Designing an antibody Fv against a Bacteroidota HPt domain

A histidine on one of the target's helices is our landmark, because both chains of our starting antibody meet on it. The target is an HPt domain-containing protein from Bacteroidota. Every structure and outcome here is computed, so experiments might tell a different story.

Here is the target: MEQPNLNYIKELSGGDAGFEKKLIGVVQTELPQEIAEYEGNMNDSAFAKAAENVHKIKHKLGIVGLEKGYELAIAYEDELKEGKSTLKEEFDSILTAVIHFIKDL

And here is the starting Fv: VH: EVQLVQSGAEVKKPGASVKVSCKASGYTFTDYIISWVRQAPGQRLEWMGYIYPKTGKTKYNEKFTGRVTITRDTSASTAYMELSSLRSEDTAVYYCARDLVKAYFSGVIEFAYWGQGTLVTVSS VL: DIQMTQSPSSLSASVGDRVTITCRASQDIDGYLNWYQQKPGKAPKLLLYYADRLQSGVPSRFSGSGSGTDYTLTISSLQPEDFATYFCQQSDDYPLTFGGGTKVEIK

The predicted pose of the binder on its target:
Amino acid sequence: MEQPNLNYIKELSGGDAGFEKKLIGVVQTELPQEIAEYEGNMNDSAFAKAAENVHKIKHKLGIVGLEKGYELAIAYEDELKEGKSTLKEEFDSILTAVIHFIKDL
Amino acid sequence: EVQLVQSGAEVKKPGASVKVSCKASGYTFTDYIISWVRQAPGQRLEWMGYIYPKTGKTKYNEKFTGRVTITRDTSASTAYMELSSLRSEDTAVYYCARDLVKAYFSGVIEFAYWGQGTLVTVSS
Amino acid sequence: DIQMTQSPSSLSASVGDRVTITCRASQDIDGYLNWYQQKPGKAPKLLLYYADRLQSGVPSRFSGSGSGTDYTLTISSLQPEDFATYFCQQSDDYPLTFGGGTKVEIK
Repeated sequence: MEQPNLNYIKELSGGDAGFEKKLIGVVQTELPQEIAEYEGNMNDSAFAKAAENVHKIKHKLGIVGLEKGYELAIAYEDELKEGKSTLKEEFDSILTAVIHFIKDL
Repeated sequence: EVQLVQSGAEVKKPGASVKVSCKASGYTFTDYIISWVRQAPGQRLEWMGYIYPKTGKTKYNEKFTGRVTITRDTSASTAYMELSSLRSEDTAVYYCARDLVKAYFSGVIEFAYWGQGTLVTVSS
Repeated sequence: DIQMTQSPSSLSASVGDRVTITCRASQDIDGYLNWYQQKPGKAPKLLLYYADRLQSGVPSRFSGSGSGTDYTLTISSLQPEDFATYFCQQSDDYPLTFGGGTKVEIK
């Protein structure tokens, strides 16, 4: 089972703790706001706007090492552009896991 | 040491095809995305597409739709780019480049390692 | 496609000068911006990634800044080996796109 982790952040930073902390801070600052906007757009059935939110969120999923979550987000972004939301529950469960992970850092 | 060694220069006529190879060494070939990027004389770099060698998954710049094919041979640690229906505007140096980080994260690409470039000249 | 506009297209500078190159994206690219150096007849070399992260082996006189649509590469004290063309590249969305380049020449 895939779980959020710091492996890709550590590879990008090459052992530079300052850069590592900066990337973690960016995710901690930006992701909650991006999720809130996503939820608002989904509540309004504004699927095209929600796809824009998923675009930014998927980059954060990649940064925290969620390879399968990143691929799911690609498919979800695409289906939202087509007015479909069949992946919503699975995507939302990933968001819950990531929010828990970044709060504990 | 990471190395990407490309095949030699090519001279082609309009309408022909060209296939450029990129042999990788010094790392686990299947772990990193390889992109193809070209540069016409005096012009900016243009990203043509990528391949993830582990799965063979590709993504292409739609500018080249129907003309570019990127493949790989994992047993030879080699990526290939084939460009068909060549035009004089395709005269350029073609580079292969490897991503900085391991490639489950295929949406963000930093071109950390580059091949030496392959000049393709298209002239009548 | 995300358009990347660099300025200036060229500049002349002396060894020791502080050099600033700008790159503007046609839309917010959220810090997904890389910088490359290219010398004549050579492949590009990655200098910075994620706007301000210095690639291994790149001298600390190179630095990056910016957010949203506006990004800057700074060379704090130009050295003889820094005369080259510099390109930005966004990695926020496909197709990946490059700036037109800034040629830095000896004054």

Binder residues carry HC for the heavy chain or LC for the light chain, and residues without a prefix belong to the target. Numbering runs sequentially along each chain, following no antibody scheme.

That histidine is H59. HC V108 and LC Y32 rest against it, and LC D92 hydrogen-bonds to it. Nearby, CDR-H3 covers Y8, E11 and L12, while CDR-L2 lies over F19. Salt bridges join HC K57 to E71, LC D28 to K56, LC D52 to K22 and LC R53 to D16. Each trial mutates the best design so far, which we call the reference, and is judged against it.

1. Bearing HC K102M + LC Y32D, the binder is predicted to bind less strongly. In the reference, HC K102 lies against E11 and LC Y32 against H59. The variant cannot be placed reliably on the target. Removing a positive charge beside a glutamate could hurt, as could taking a ring away from the histidine, and we cannot separate the two.

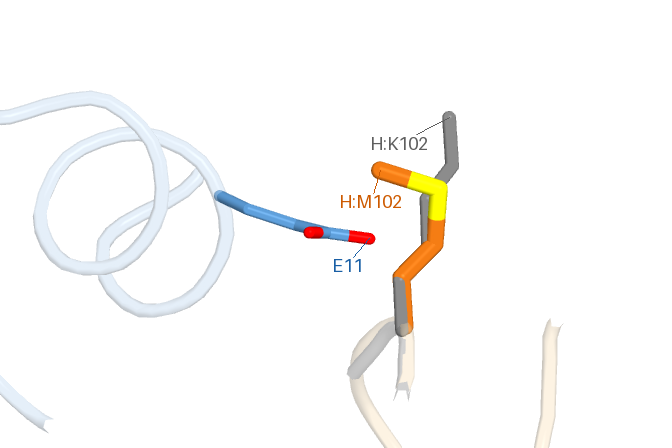
HC K102M beside E11, laid onto the reference pose, with the old side chain gray, the new one orange and the target blue. Dashes in these pictures mark polar contacts in a single prediction; some don't hold up in repeat predictions, and the text doesn't count them.

2. Variant LC Y32N + LC Y50H is predicted to preserve affinity, so the reference stays. The tyrosines lean on H59 and on F19 and L23, respectively, whereas the asparagine only brushes H59 and the new histidine grazes L12. CDR-H3 loses some contacts too, but HC S106 settles against Y8 and G62, which may compensate.

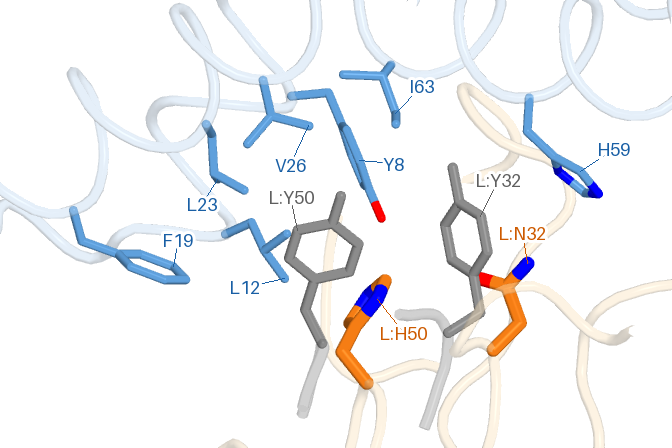
LC Y32N + LC Y50H among target residues L12, F19, L23 and H59.

3. The HC P53L + LC R53F variant gains a great deal of predicted affinity and becomes the reference. In CDR-L2, the arginine's salt bridge to D16 and hydrogen bond to the S13 backbone give way to a phenylalanine lying against F19 and K22. A ring plausibly suits that aromatic neighbour and the lysine's hydrocarbon stem. HC position 53 makes no lasting contact either way, while HC Y104 gains a hydrogen bond to E11. This trial alone cannot divide the credit.

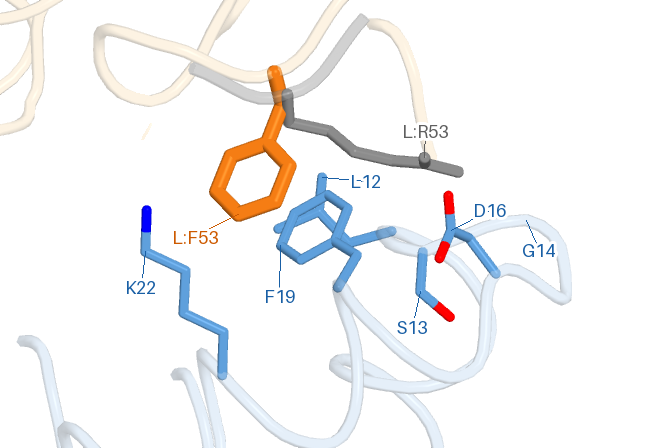
LC R53F with target residues S13, D16, F19 and K22.

4. The modelled grip of HC Y52W + HC F105S neither tightens nor loosens, and we keep the reference. Either ring at HC position 52 merely skims E67. In CDR-H3, serine gives up the phenylalanine's contacts with Y8 and G62 but adds a backbone hydrogen bond with E67. HC S106 picks up H59 and G62, while the HC K57 salt bridge and HC Y104 hydrogen bond disappear. Gains and losses may simply cancel.

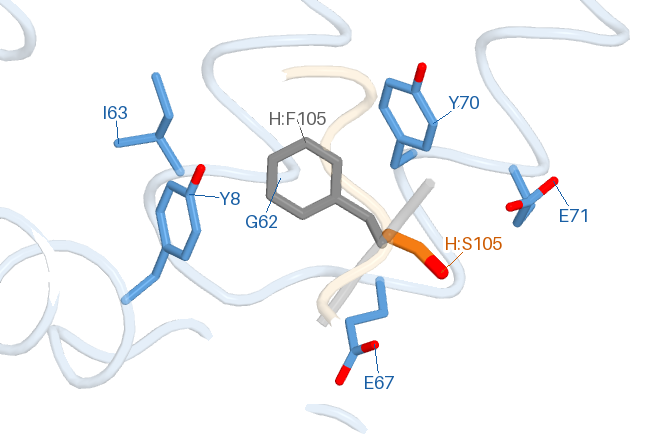
HC F105S with target residues Y8, G62, E67 and Y70.

5. With HC Y104L in place, predicted binding is weaker than for the reference. This CDR-H3 tyrosine sits against N7 and Y8 and hydrogen-bonds to E11, whereas leucine manages only a glancing contact with E67. Because the mutation comes alone, we can infer that a simple hydrophobic side chain does not replace what the ring and its hydroxyl offer here.

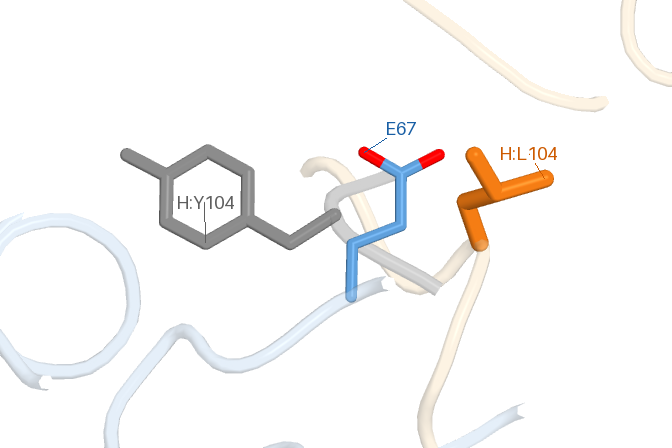
HC Y104L near target E67, with the earlier binder laid onto the new pose.

6. Bearing HC Y104L + LC F53W, the binder is expected to bind less strongly. The leucine now rests on E67, but again leaves N7, Y8 and E11. The tryptophan loses K22 and only grazes L12, S13 and F19. The bigger ring evidently fails to rescue the leucine, though its own cost is unclear.

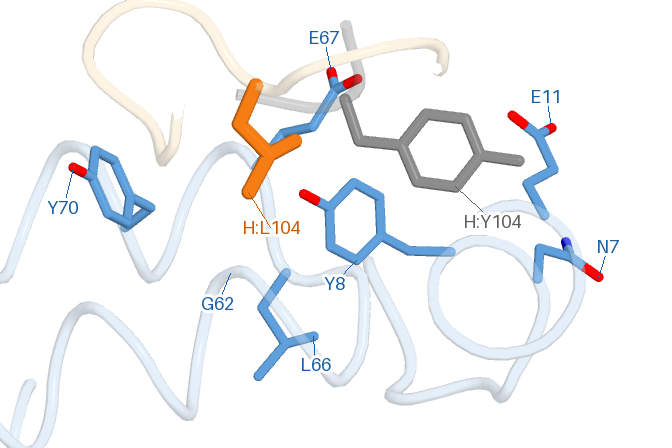
HC Y104L with target residues N7, Y8, E11 and E67.

7. Variant HC Y104M + HC F105Y + LC D92A is computed to lower affinity sharply. In the reference, the two CDR-H3 rings span a surface from N7 and Y8 to Y70, and LC D92, in CDR-L3, hydrogen-bonds to H55 and H59. No dependable arrangement emerges for the variant. Alanine cannot make side-chain hydrogen bonds and methionine has no hydroxyl, so both patches may suffer together.

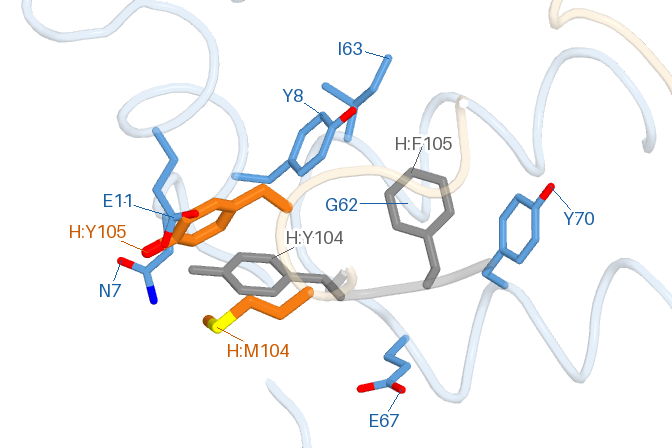
HC Y104M + HC F105Y laid onto the reference pose, near target N7, Y8, E11 and Y70.

8. The HC L100F + HC Y104Q + LC Y50A variant loses much of its predicted affinity. Beforehand, HC L100 just reaches L12, and LC Y50 has no persistent partner on the target. The new complex is too uncertain to read. Losing the HC Y104 ring is one suspect, but adding bulk at one position and removing it at another could also reshape the loops.

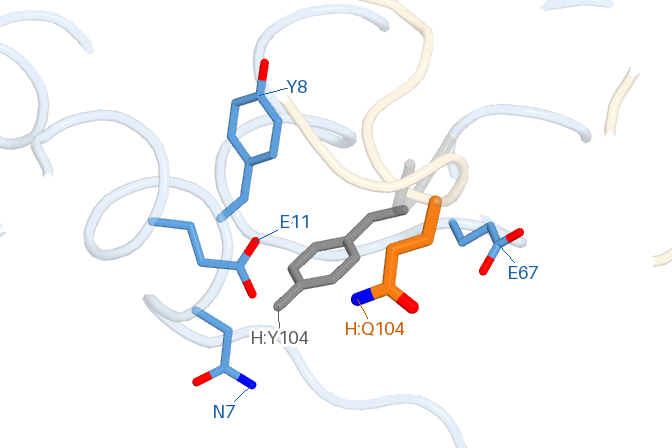
HC Y104Q laid onto the reference pose, near target N7, Y8, E11 and E67.

9. The modelled grip of LC D28N + LC Y50G loosens greatly. Asparagine removes the charge that pairs CDR-L1 with K56, and glycine may leave CDR-L2 too flexible, even though the tyrosine it replaces has no steady hold on the target. Both ideas remain inferences, since the variant finds no trustworthy position.

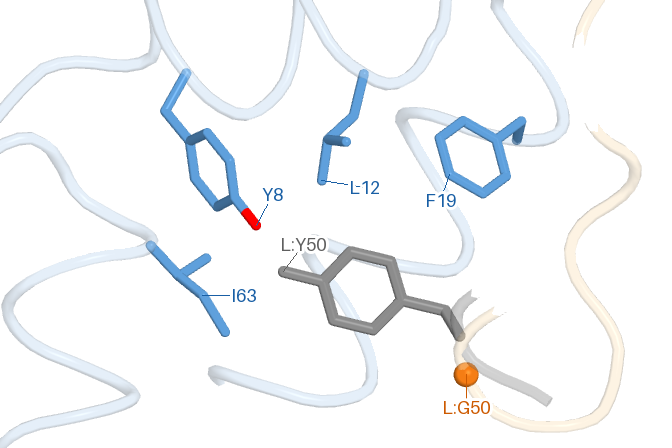
LC Y50G with target residues Y8, L12, F19 and I63.

10. With HC K57Y + LC F53L + LC D92N in place, predicted binding is far weaker than for the reference. These positions supply the salt bridge to E71, the ring against F19 and K22, and the hydrogen bonds to H55 and H59. We have no reliable structure afterwards, and either lost charge or the lost ring could contribute.

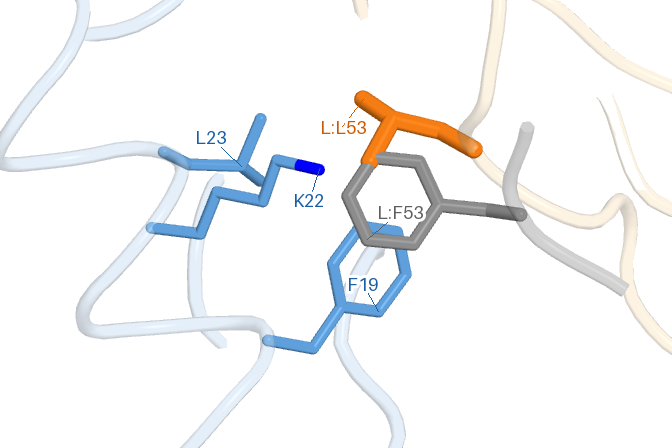
LC F53L with target residues F19, K22 and L23.

11. Bearing HC E110I, the binder is predicted to bind more strongly, and we carry the mutation forward. The CDR-H3 glutamate lightly touches Y8 and L12, and isoleucine only L12. HC Y104 actually loses its hold on Y8 and E11, and HC F105 leaves Y70, so the contacts do not explain the gain. Perhaps it helps to remove a charge from the edge of a hydrophobic patch.

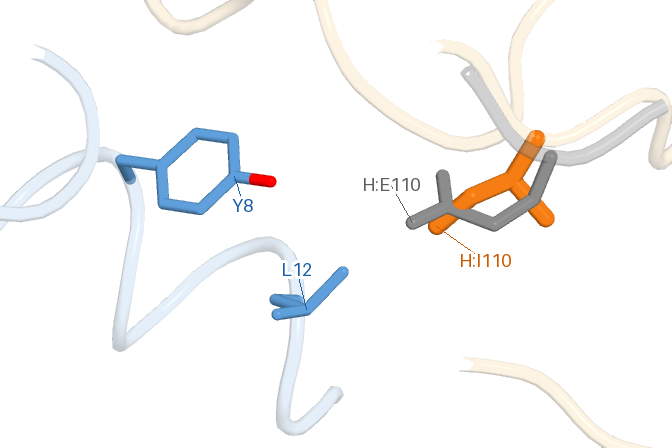
HC E110I with target residues Y8 and L12.

12. Variant HC V101I + LC Y32T + LC Y50M is computed to be strongly affinity-lowering. Isoleucine keeps the valine's contacts with Y8, E11 and L12. Threonine, however, lets go of H59, and methionine only brushes L12, where the reference tyrosine now lies against Y8 and L12 and hydrogen-bonds to Y8. The HC K57 salt bridge also breaks. The contacts point toward the light-chain mutations, without isolating either.

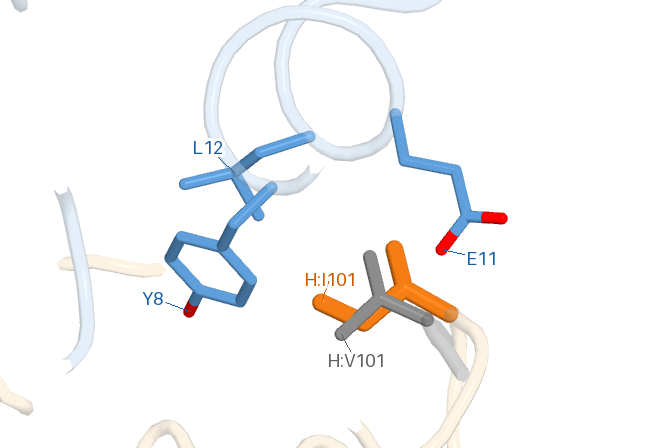
HC V101I with target residues Y8, E11 and L12.

13. The HC Y104W + LC D28E + LC D92P variant suffers a large loss of predicted affinity. In the reference, HC Y104 now just skims N7 and E67, LC D28 pairs with K56, and LC D92 holds H55 and H59. The variant's placement is unresolved. Glutamate keeps the charge, whereas proline removes a carboxylate and constrains the backbone, making it a plausible cause, though the bulky tryptophan may contribute.

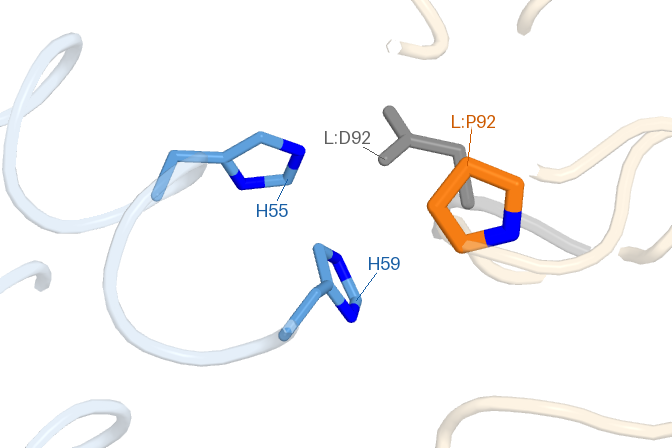
LC D92P with target residues H55 and H59.

14. The modelled grip of LC F53R loosens. Restoring the arginine brings back its salt bridge to D16 and hydrogen bond to S13, but the K22 contact goes, LC Y49 slips off F19, and LC D30 leaves K56. This isolates one mutation from trial 3, and suggests that aromatic packing around F19 is worth more than those polar bonds, for which water competes.

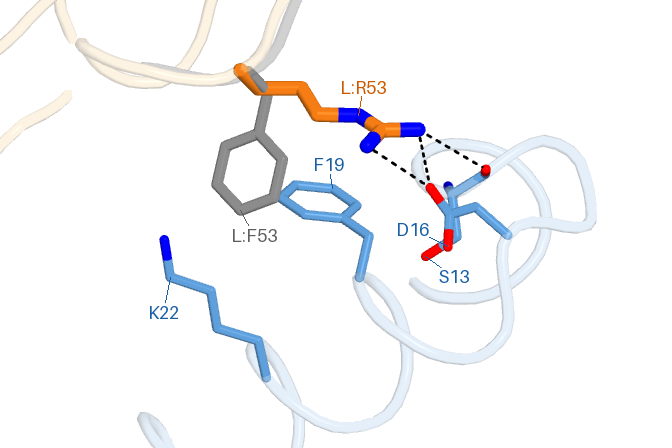
LC F53R with target residues S13, D16, F19 and K22.

15. With HC K102R + HC V108Y in place, predicted binding is stronger, giving us a new reference. The lysine touches E11 and makes a backbone hydrogen bond with it, while arginine, with its longer reach and broad charged tip, forms a salt bridge. HC position 108 trades H59 for a faint contact with Y8. LC Y32 gains I63, and LC Y50 loses its Y8 hydrogen bond and L12 contact. The salt bridge is an attractive explanation, but the mutations arrive together.

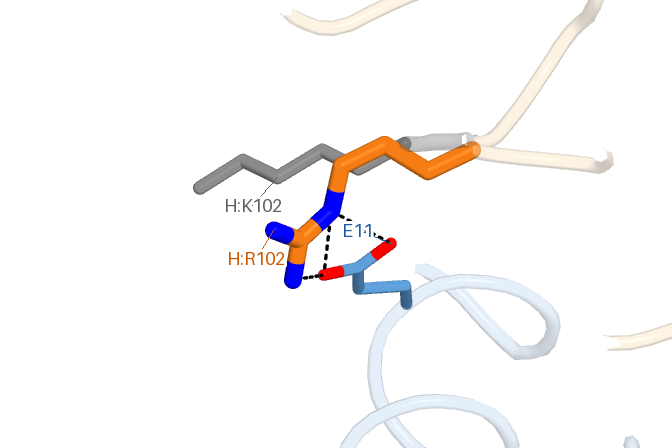
HC K102R with target residue E11.

16. Bearing LC Y49W, the binder is expected to bind less strongly. This framework tyrosine nestles against L12 and F19 and hydrogen-bonds to the L12 backbone. Tryptophan retains only the packing against L12. The spot seems to suit both the size of tyrosine and the position of its hydroxyl.

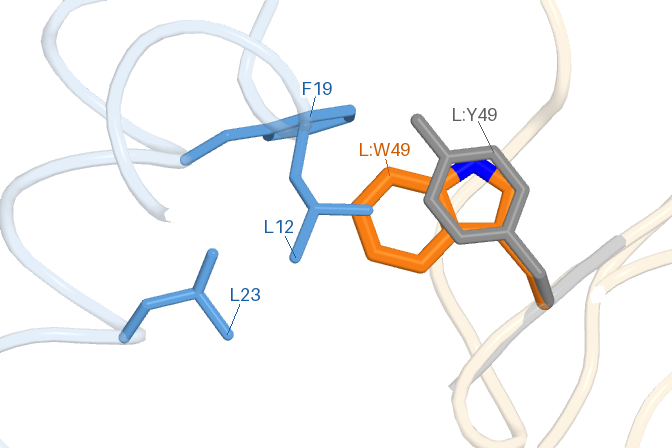
LC Y49W with target residues L12, F19 and L23.

17. Variant HC Y52L + HC I109Q + LC G31N is predicted to enhance affinity, and it becomes the reference. HC Y52 only grazes E67 beforehand, and none of the new side chains, in CDR-H2, CDR-H3 and CDR-L1, holds a lasting target contact. HC S106 does gain a hydrogen bond to E71. An indirect change in loop shape is possible, but direct contacts at the mutated positions do not explain the result.

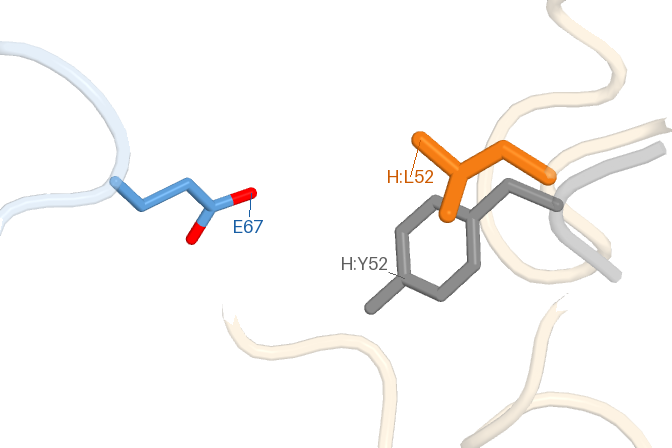
HC Y52L with target residue E67.

That variant is our best overall, and is predicted to bind far better than the start. It carries HC Y52L + P53L + K102R + V108Y + I109Q + E110I and LC G31N + R53F.

Here is its sequence: VH: EVQLVQSGAEVKKPGASVKVSCKASGYTFTDYIISWVRQAPGQRLEWMGYILLKTGKTKYNEKFTGRVTITRDTSASTAYMELSSLRSEDTAVYYCARDLVRAYFSGYQIFAYWGQGTLVTVSS VL: DIQMTQSPSSLSASVGDRVTITCRASQDIDNYLNWYQQKPGKAPKLLLYYADFLQSGVPSRFSGSGSGTDYTLTISSLQPEDFATYFCQQSDDYPLTFGGGTKVEIK

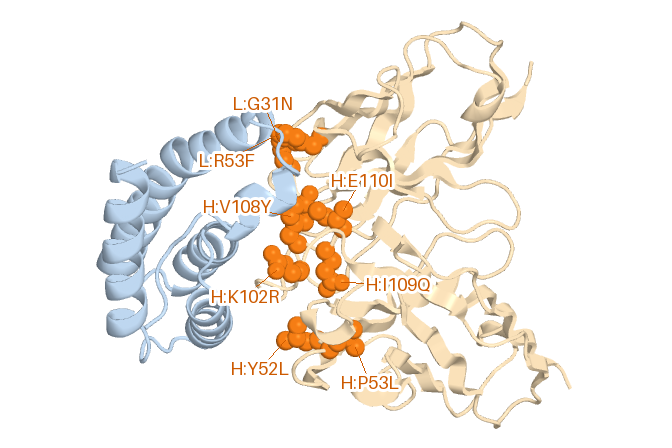
The whole final complex, with the target pale blue, the binder pale orange and the side chains that differ from the start as orange spheres.

So what does this target want? Around L12, F19 and K22, the predictions favor aromatic rings of moderate size: tyrosine over tryptophan at LC 49, and phenylalanine over arginine at LC 53. Along N7, Y8 and E11, they favor a CDR-H3 with a small hydrophobic residue at HC 101, a tyrosine at HC 104, and an arginine at HC 102, tested only alongside HC V108Y. Isoleucine is preferred to glutamate at HC 110.

At H55 and H59, the favored designs keep the hydrogen-bonding LC D92, with LC Y32 alongside. They also keep complementary charges: HC K57 facing E71, LC D28 and LC D30 facing K56, and LC D52 facing K22. HC F105, LC Y32 and LC Y50 supply further packing, though each tolerates a replacement in one combination.

The predictions argue against leucine at HC 104, and against disturbing several of these contacts at once. Every variant that alters LC D92 or LC D28 fares far worse in the models, always in company with other mutations, so the cautious choice is to keep both aspartates.